# A nanobody against a RusA family endodeoxyribonuclease

An arginine projects from a strand of the target, a RusA family endodeoxyribonuclease, into a cluster of aromatic, aliphatic and acidic side chains on the starting nanobody. All structures and binding outcomes here are computed predictions, not measurements.

Target: MKIDLIIRGNPPSKSNSYKIITIYGHGSLGKTPALKKYERDFELQVPATYKNQLTAYKWCRIYLAVYFDNNRQDLDNSAKIILDCLQKNEVIKNDRAVKFLSMEKRFDKINPRVEIQIEGIDE

Starting nanobody: QVQLQESGGGLVQPGGSLRLSCAASGRDKSLYEMSWFRQAPGKEREFVAVAQWGQTHTFYADSVQGRFTVSRDDAKNTVYLQMNSLKPEDTAVYYCAIDRPSKRSFATYYWGQGTQVTVSS

The predicted pose of the binder on its target:
């Protein structure tokens, strides 16, 4: 079972993803407006027909091609945000099911995005 | 090789509507994603809308959300952009584009020649 998905936008940089906020008199991490916007846009781009299609598989293999609008962003931070979004949107069941992850940095100044290929694995 | 032909541009008053078409032709008519971009004078080309792979889902730039509608006719290899409630800020050359699948570090596109949309009193 294979899923091909394209999500337009870039995850924000690590420094622009979280900020310290106060909850019950304690410092905690809250999401920035940039991260919230990326997550909302991600949700809007996931077709309903792609949800829960891999639940029959124990594992999955994921390939990410991330197109940045510049070379200042870290690929690993972007992958973490993308995987969290895939789980939140029920494309994958959880991060622990990811047995193989491959990622590649690319560039597109006018149309930053991630191209995602996911394959269910029975083993 | 793919050729893209836009049509439907013109002059319209604020609040008016236009419908753009982009027909794809050539050897590889099994097209991936067809999308719309625009370029206003003195500005960089920007994303407008796409009909994503799987043909039922669309995505829009914030500036046009709720006013523009993109659709596809896969039998005709044609993408449409219905533009409603047009504003002077929508004045631009509108381009149809196909994002080629690529292993290169930089994205490559096939572009149409563009169609002028002018919104003025």
């Amino acid at each position: 079972m294979k899923i091909d998905l394209i999500i337009r936008g870039n995850p924000p940089s690590k420094s622009n993803s979280y900020k310290i906020i106060t909850i019950y008199g304690h410092g905690s991490l809250g999401k920035t407006p940039a991260l919230k916007k990326y997550e909302r846009d991600f949700e809007l781009q996931v077709p309903a027909t792609y949800k829960n299609q891999l639940t029959a598989y124990k594992w999955c293999r994921i390939y990410l091609a991330v197109y940045f609008d510049n070379n200042r962003q870290d690929l690993d931070n972007s992958a973490k945000i993308i995987l969290d979004c895939l789980q939140k949107n029920e494309v994958i069941k959880n991060d622990r099911a990811v047995k193989f992850l491959s990622m590649e940095k690319r560039f597109d100044k006018i149309n930053p995005r991630v191209e995602i290929q996911i394959e269910g694995i029975d083993e | 090789q793919v050729q893209l032909q836009e049509s439907g541009g013109g002059l319209v008053q604020p609040g008016g509507s236009l419908r753009l078409s982009c027909a794809a032709s050539g050897r590889d008519k099994s097209l991936y994603e067809m999308s719309w971009f625009r370029q206003a004078p003195g500005k960089e080309r920007e994303f407008v809308a796409v009909a994503q792979w799987g043909q039922t889902h669309t995505f829009y730039a914030d500036s046009v959300q709720g006013r523009f509608t993109v659709s596809r006719d896969d039998a005709k290899n044609t993408v449409y952009l219905q533009m409603n409630s047009l504003k002077p800020e929508d004045t631009a050359v509108y381009y149809c584009a196909i994002d080629r699948p690529s292993k290169r570090s930089f994205a490559t596109y096939y572009w149409g020649q563009g169609t002028q949309v002018t919104v003025s009193s």

Numbering runs sequentially along each chain, with no antibody scheme. Residues belong to the binder unless marked as the target's.

That arginine, target R8, forms a salt bridge with E33 and lies against F47, V50 and F59. CDR3 pairs its backbone with target F107, framework residues F37 and W111 cover target I110, and D62 makes salt bridges with target K37 and R40.

## The CDR3 edge and the CDR2 face

With K103E+S105H+Y109K, predicted affinity falls. In the starting CDR3, K103 only grazes the target, S105 bonds through its backbone to target F107, and Y109 hydrogen-bonds to target D108, N111 and R113. The variant has no reliable placement, plausibly because lysine cannot reproduce the tyrosine's network.

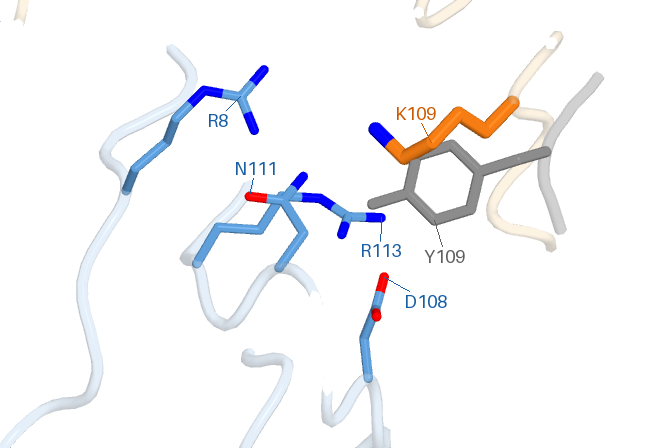
Y109K near target R8, D108, N111 and R113, with the old side chain gray, the new one orange and target residues blue. Only one of the repeated predictions is pictured each time, with dashes for its possible hydrogen bonds; a bond that most other predictions lack is treated as absent in the text.

On this prediction, F59G+F106K makes binding weaker. F59 in CDR2 rests across target R8, D41 and Q45, and F106 in CDR3 meets target F107. Removing both rings probably strips packing from separate parts of the site, and no dependable complex emerges.

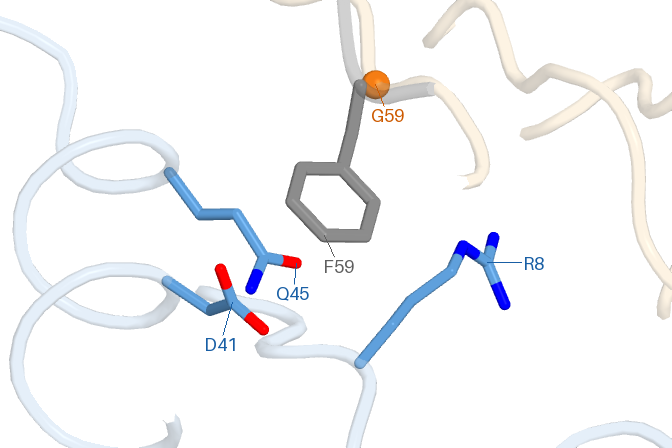
F59G laid onto the earlier pose, with target R8, D41 and Q45.

Variant D99G+Y109H has lower computed affinity than the running best. In CDR3, glycine removes the carboxylate that pairs with target R113, and histidine may fall short of the tyrosine's partners, which include the same arginine. The binder's position is left uncertain.

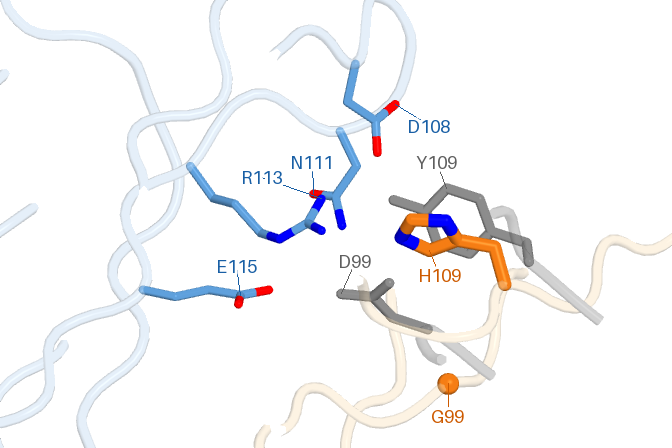
Y109H and D99G beside target D108, N111, R113 and E115.

Once Q52N+A107I is introduced, the nanobody is predicted to be a weaker binder. Q52 in CDR2 reaches the backbone of target I6, while A107 in CDR3 sits against target Y67 and D108 and pairs with the backbone of target F107. The new contacts are unresolved, but a shorter amide may lose its reach, and isoleucine may crowd the paired backbones.

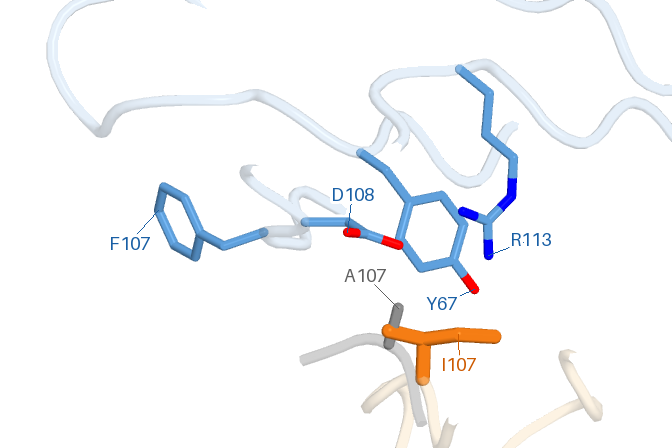
A107I among target Y67, F107, D108 and R113.

Given W53M+F59Y+K103R, the binder is expected to bind worse. W53 in CDR2 just brushes target D4 and Y50, and K103 is equally peripheral near target E104 and R106. F59 is the most engaged, so its added hydroxyl is a reasonable suspect, though no trustworthy pose is available to check this.

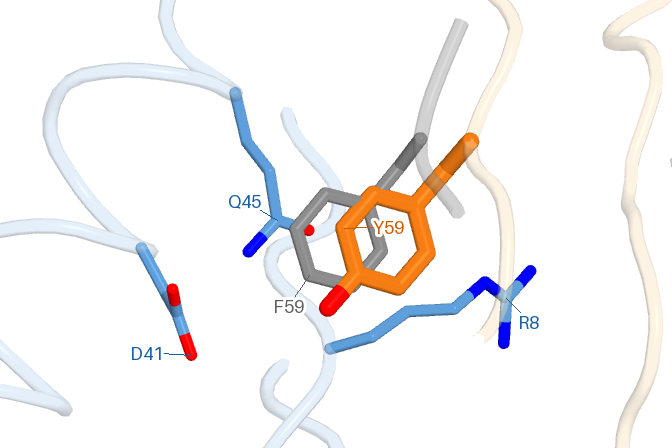
F59Y next to target R8, D41 and Q45.

After V50Q+Q52M+A107H, the complex is predicted to form less readily. Glutamine puts a polar group where V50 in CDR2 touches target R8, methionine gives up the amide that bonds to target I6, and histidine adds bulk at the CDR3 backbone pairing. Any of these could explain why the model finds no clear fit.

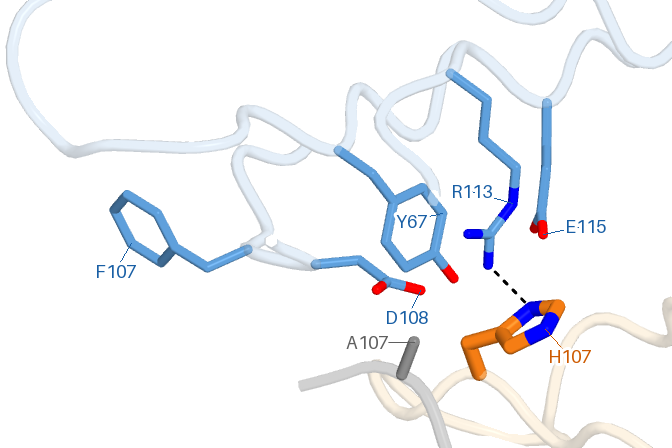
A107H with target Y67, F107, D108, R113 and E115.

With F59L+K103T, modelled affinity drops, and the starting design remains the running best. Leucine is hydrophobic but lacks the flat face that F59 offers target R8, D41 and Q45. Since K103 makes little contact, the missing ring is the likelier cause of the poorly defined complex.

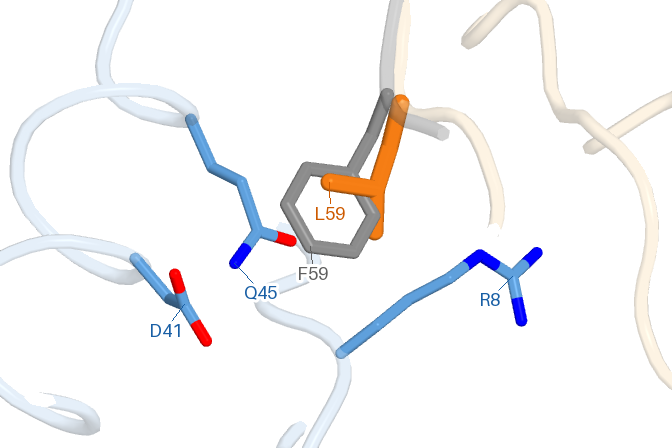
F59L beside target R8, D41 and Q45.

## Around target I6 and Q45

Q52Y+H57N makes predicted binding stronger and becomes the running best. Y52 trades the glutamine's backbone hydrogen bond for packing against target I6. H57 in CDR2 lies against target L44 and Q45 and bonds to their backbone; N57 keeps the bond to target Q45 and touches target P47. Covering a hydrophobic strand residue with a ring may supply the gain, but the changes are not tested apart.

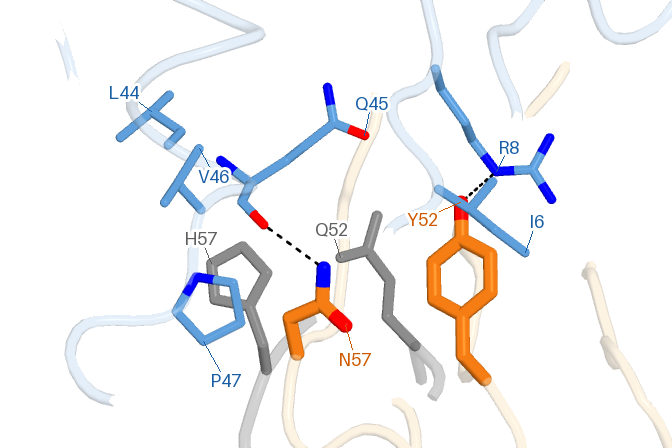
H57N and Q52Y with target I6, R8, L44, Q45 and P47.

Variant E33D+F106V has higher computed affinity than the running best and is carried forward. The shorter D33 in CDR1 loses the salt bridge to target R8 and only skims target I6. V106 retains little contact with target F107, and N57 leaves target P47. These losses do not explain the gain, though they suggest that neither the salt bridge nor the F106 ring is essential.

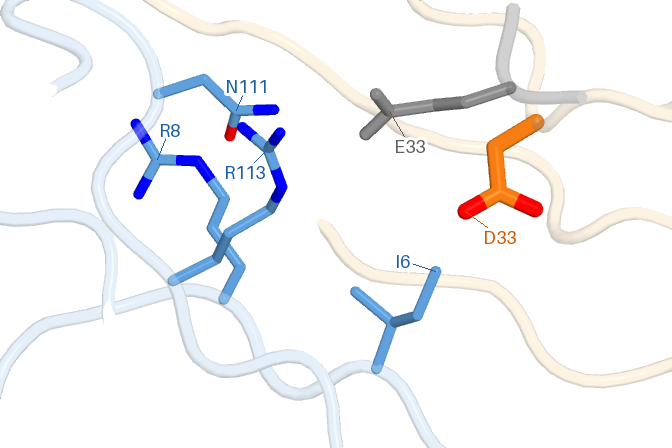
E33D near target I6, R8, N111 and R113.

Once N57Y+F59H is introduced, the modelled nanobody becomes a far weaker binder. A bulky ring replaces the small amide bonded to the backbone of target Q45, and a smaller, more polar ring replaces F59 beside it. Both may disturb the fit against this target helix, and no settled pose results.

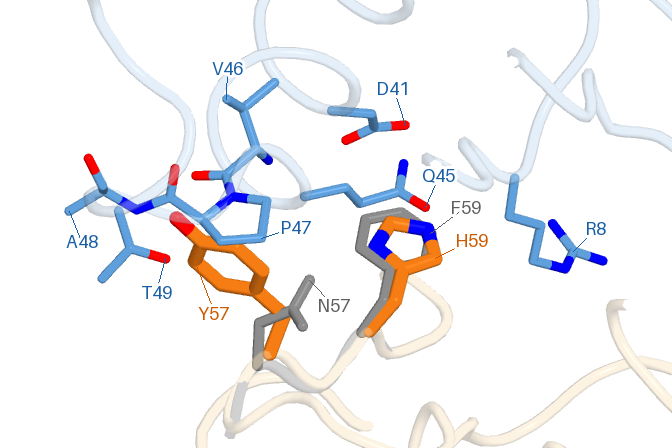
F59H and N57Y laid onto the earlier pose, with target R8, D41, Q45 and P47.

## CDR3 and the target's strand and loop

Given Y52R+S105N+Y109F, the binder is expected to bind much worse. In the running best, Y52 covers target I6 and hydrogen-bonds to its backbone and to target Q45, while Y109 bonds to target D108 and N111. Phenylalanine lacks the hydroxyl of Y109, and arginine brings charge to a hydrophobic contact. Either could account for the uncertain placement.

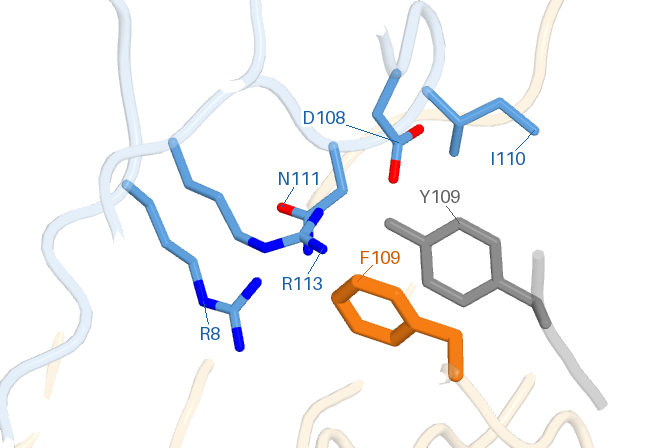
Y109F with target R8, D108, I110, N111 and R113.

After Y52V+D99K, the complex is predicted to form far less readily. Valine has neither the reach nor the hydroxyl that Y52 presents to target I6 and Q45. D99 has no stable partner in the running best, but a lysine there might be repelled by target R113. The new geometry is too uncertain to tell.

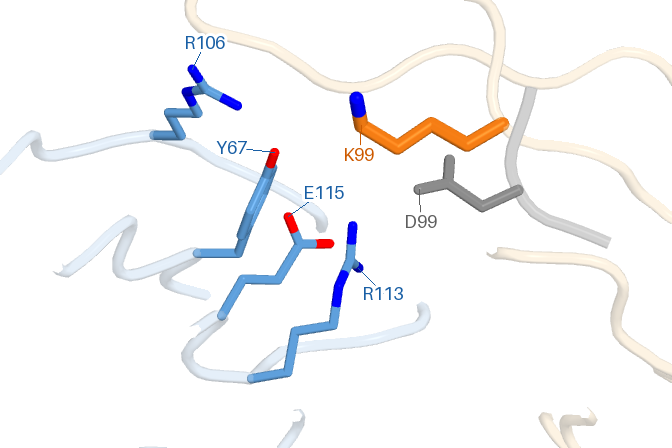
D99K near target Y67, R106, R113 and E115.

With Q55G+S105P+Y109E, computed affinity falls sharply. Glycine removes the CDR2 side chain resting on target P47. Proline constrains the backbone that pairs with target F107 and has no amide hydrogen to donate, while glutamate brings negative charge toward target D108. Each is a plausible liability, and the binder cannot be placed reliably.

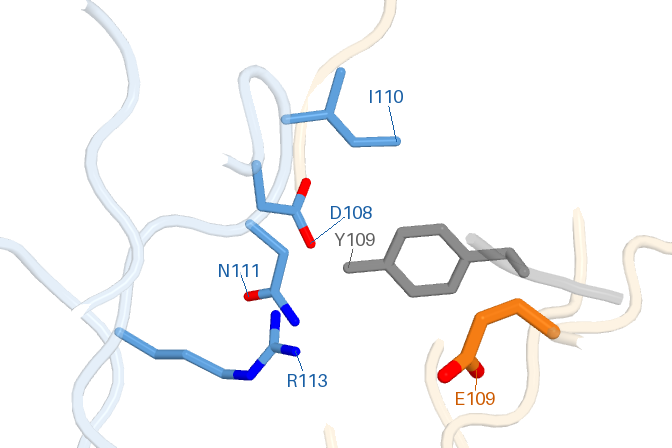
Y109E laid onto the earlier pose, with target D108, I110, N111 and R113.

## CDR2 between the target's first strand and helix

On this prediction, Q55L+V106I makes binding weaker. Position 55 moves from target P47 to target D4 and I6, and I106, like valine, scarcely reaches target F107. D99 now sits near the like charge of target D108. That repulsion may contribute, but the contacts give no clear explanation.

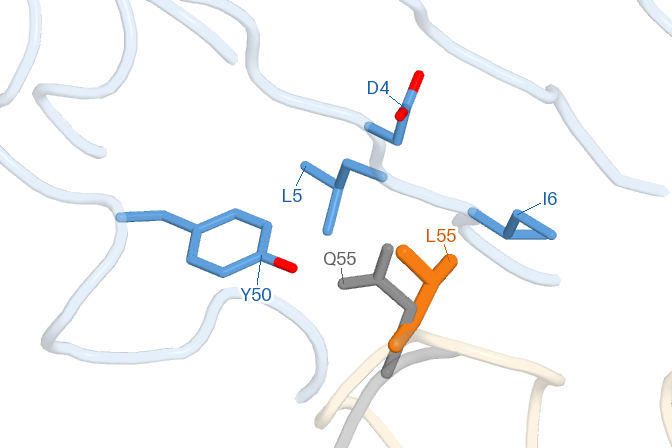
Q55L with the old binder laid onto the new pose, beside target D4, L5, I6 and Y50.

Variant Q55L+F59D+V106Y has far lower predicted affinity than the running best. Aspartate removes the F59 ring and puts an acid near target D41, a cost that nearby target R8 may not repay. Without a credible pose, this cannot be separated from the leucine at 55 or the extra bulk near target F107.

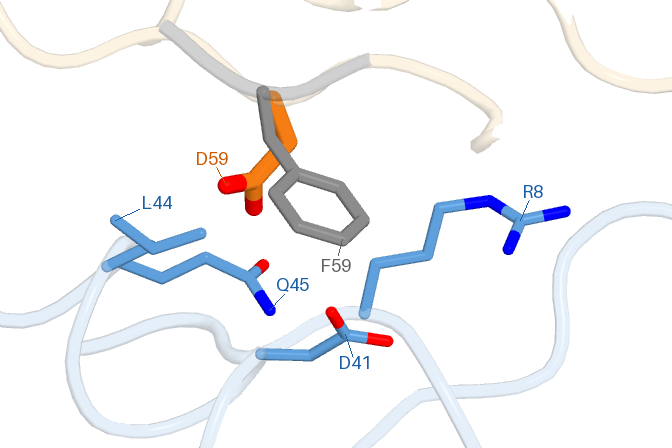
F59D laid onto the earlier pose, with target R8, D41, L44 and Q45.

Once F59R+V106I is introduced, the nanobody is predicted to be a much weaker binder. Arginine could in principle pair with target D41, but it also brings positive charge toward target R8. The complex is ill defined here, whereas I106 allows a defined one alongside Q55L, which points toward position 59.

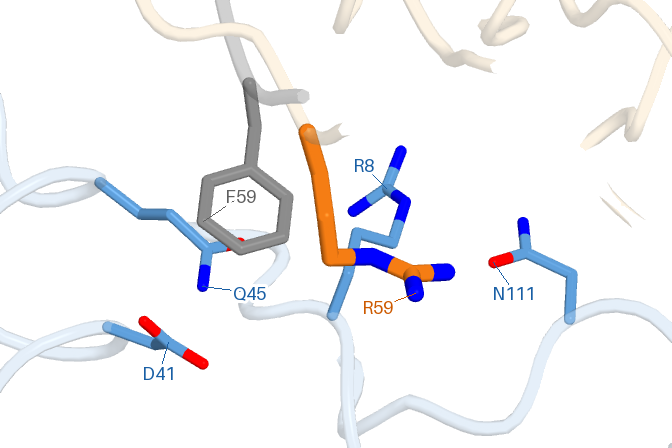
F59R near target R8, D41, Q45 and N111.

Given D33V+Q55M+S105Y, the binder is expected to bind far better, and this variant becomes the running best. The pose shifts. M55 leaves target P47 to lie along target D4, L5 and I6, V33 meets target N111, and Y105 leans on target R106 while keeping the backbone bond to target F107.

In CDR1, Y32 gains packing and a hydrogen bond with target E115, and S35 bonds to target N111. Lost are the F37 contact with target N111, the E44 salt bridge to target K109 and the Y52 bond to target Q45. Broader coverage of the target's strands probably outweighs these losses, though no single change can take the credit.

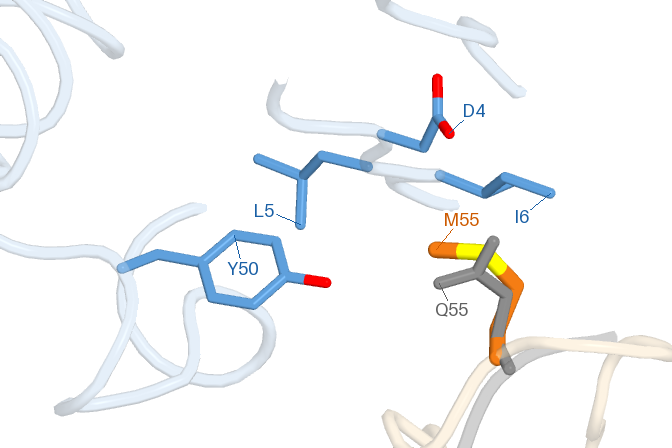
Q55M with the old binder laid onto the new pose, beside target D4, L5, I6 and Y50.

After N57F+F59Y, the modelled complex forms far less readily. In the shifted pose, N57 hydrogen-bonds to the backbone of target I6, which a phenylalanine side chain cannot do. Tyrosine again adds a hydroxyl where F59 fits against target R8, D41 and Q45. Either may be why no convincing arrangement appears.

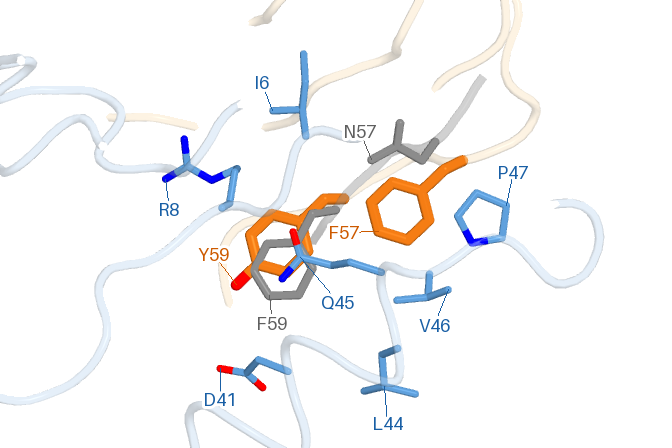
N57F and F59Y with target I6, R8, D41, Q45 and P47.

## The whole interface

The best design overall carries E33V+Q52Y+Q55M+H57N+S105Y+F106V. It is predicted to bind far better than the start, with a confidently modelled interface.

Final nanobody: QVQLQESGGGLVQPGGSLRLSCAASGRDKSLYVMSWFRQAPGKEREFVAVAYWGMTNTFYADSVQGRFTVSRDDAKNTVYLQMNSLKPEDTAVYYCAIDRPSKRYVATYYWGQGTQVTVSS

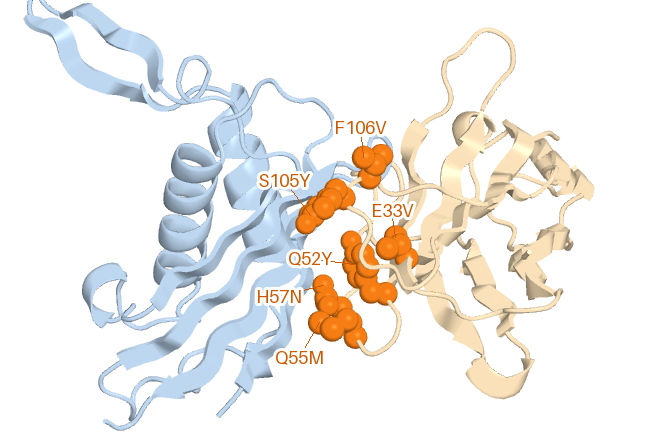
The whole final complex, with the target pale blue, the binder pale orange and side chains that differ from the start as orange spheres.

The predictions favor keeping phenylalanine at 59 against target R8, D41 and Q45, tyrosine at 109 for hydrogen bonds to target D108 and N111, and a small alanine at 107 where CDR3 pairs with target F107. Every variant that replaces one of these fares worse, although always with other changes present. The framework contacts of F37, F47, D62 and W111 persist but go untested.

Around that core, the favored combination covers the target's strands with uncharged side chains: tyrosine at 52 and flexible methionine at 55 over target I6, a small hydrogen-bonding amide at 57, and tyrosine at 105 against target R106. Valine suffices at 33 and 106, so a salt bridge to target R8 appears optional. The predictions disfavor variants with charge at 52, 59 or 109, large rings in place of N57, bulk at 107, or proline in the paired stretch of CDR3.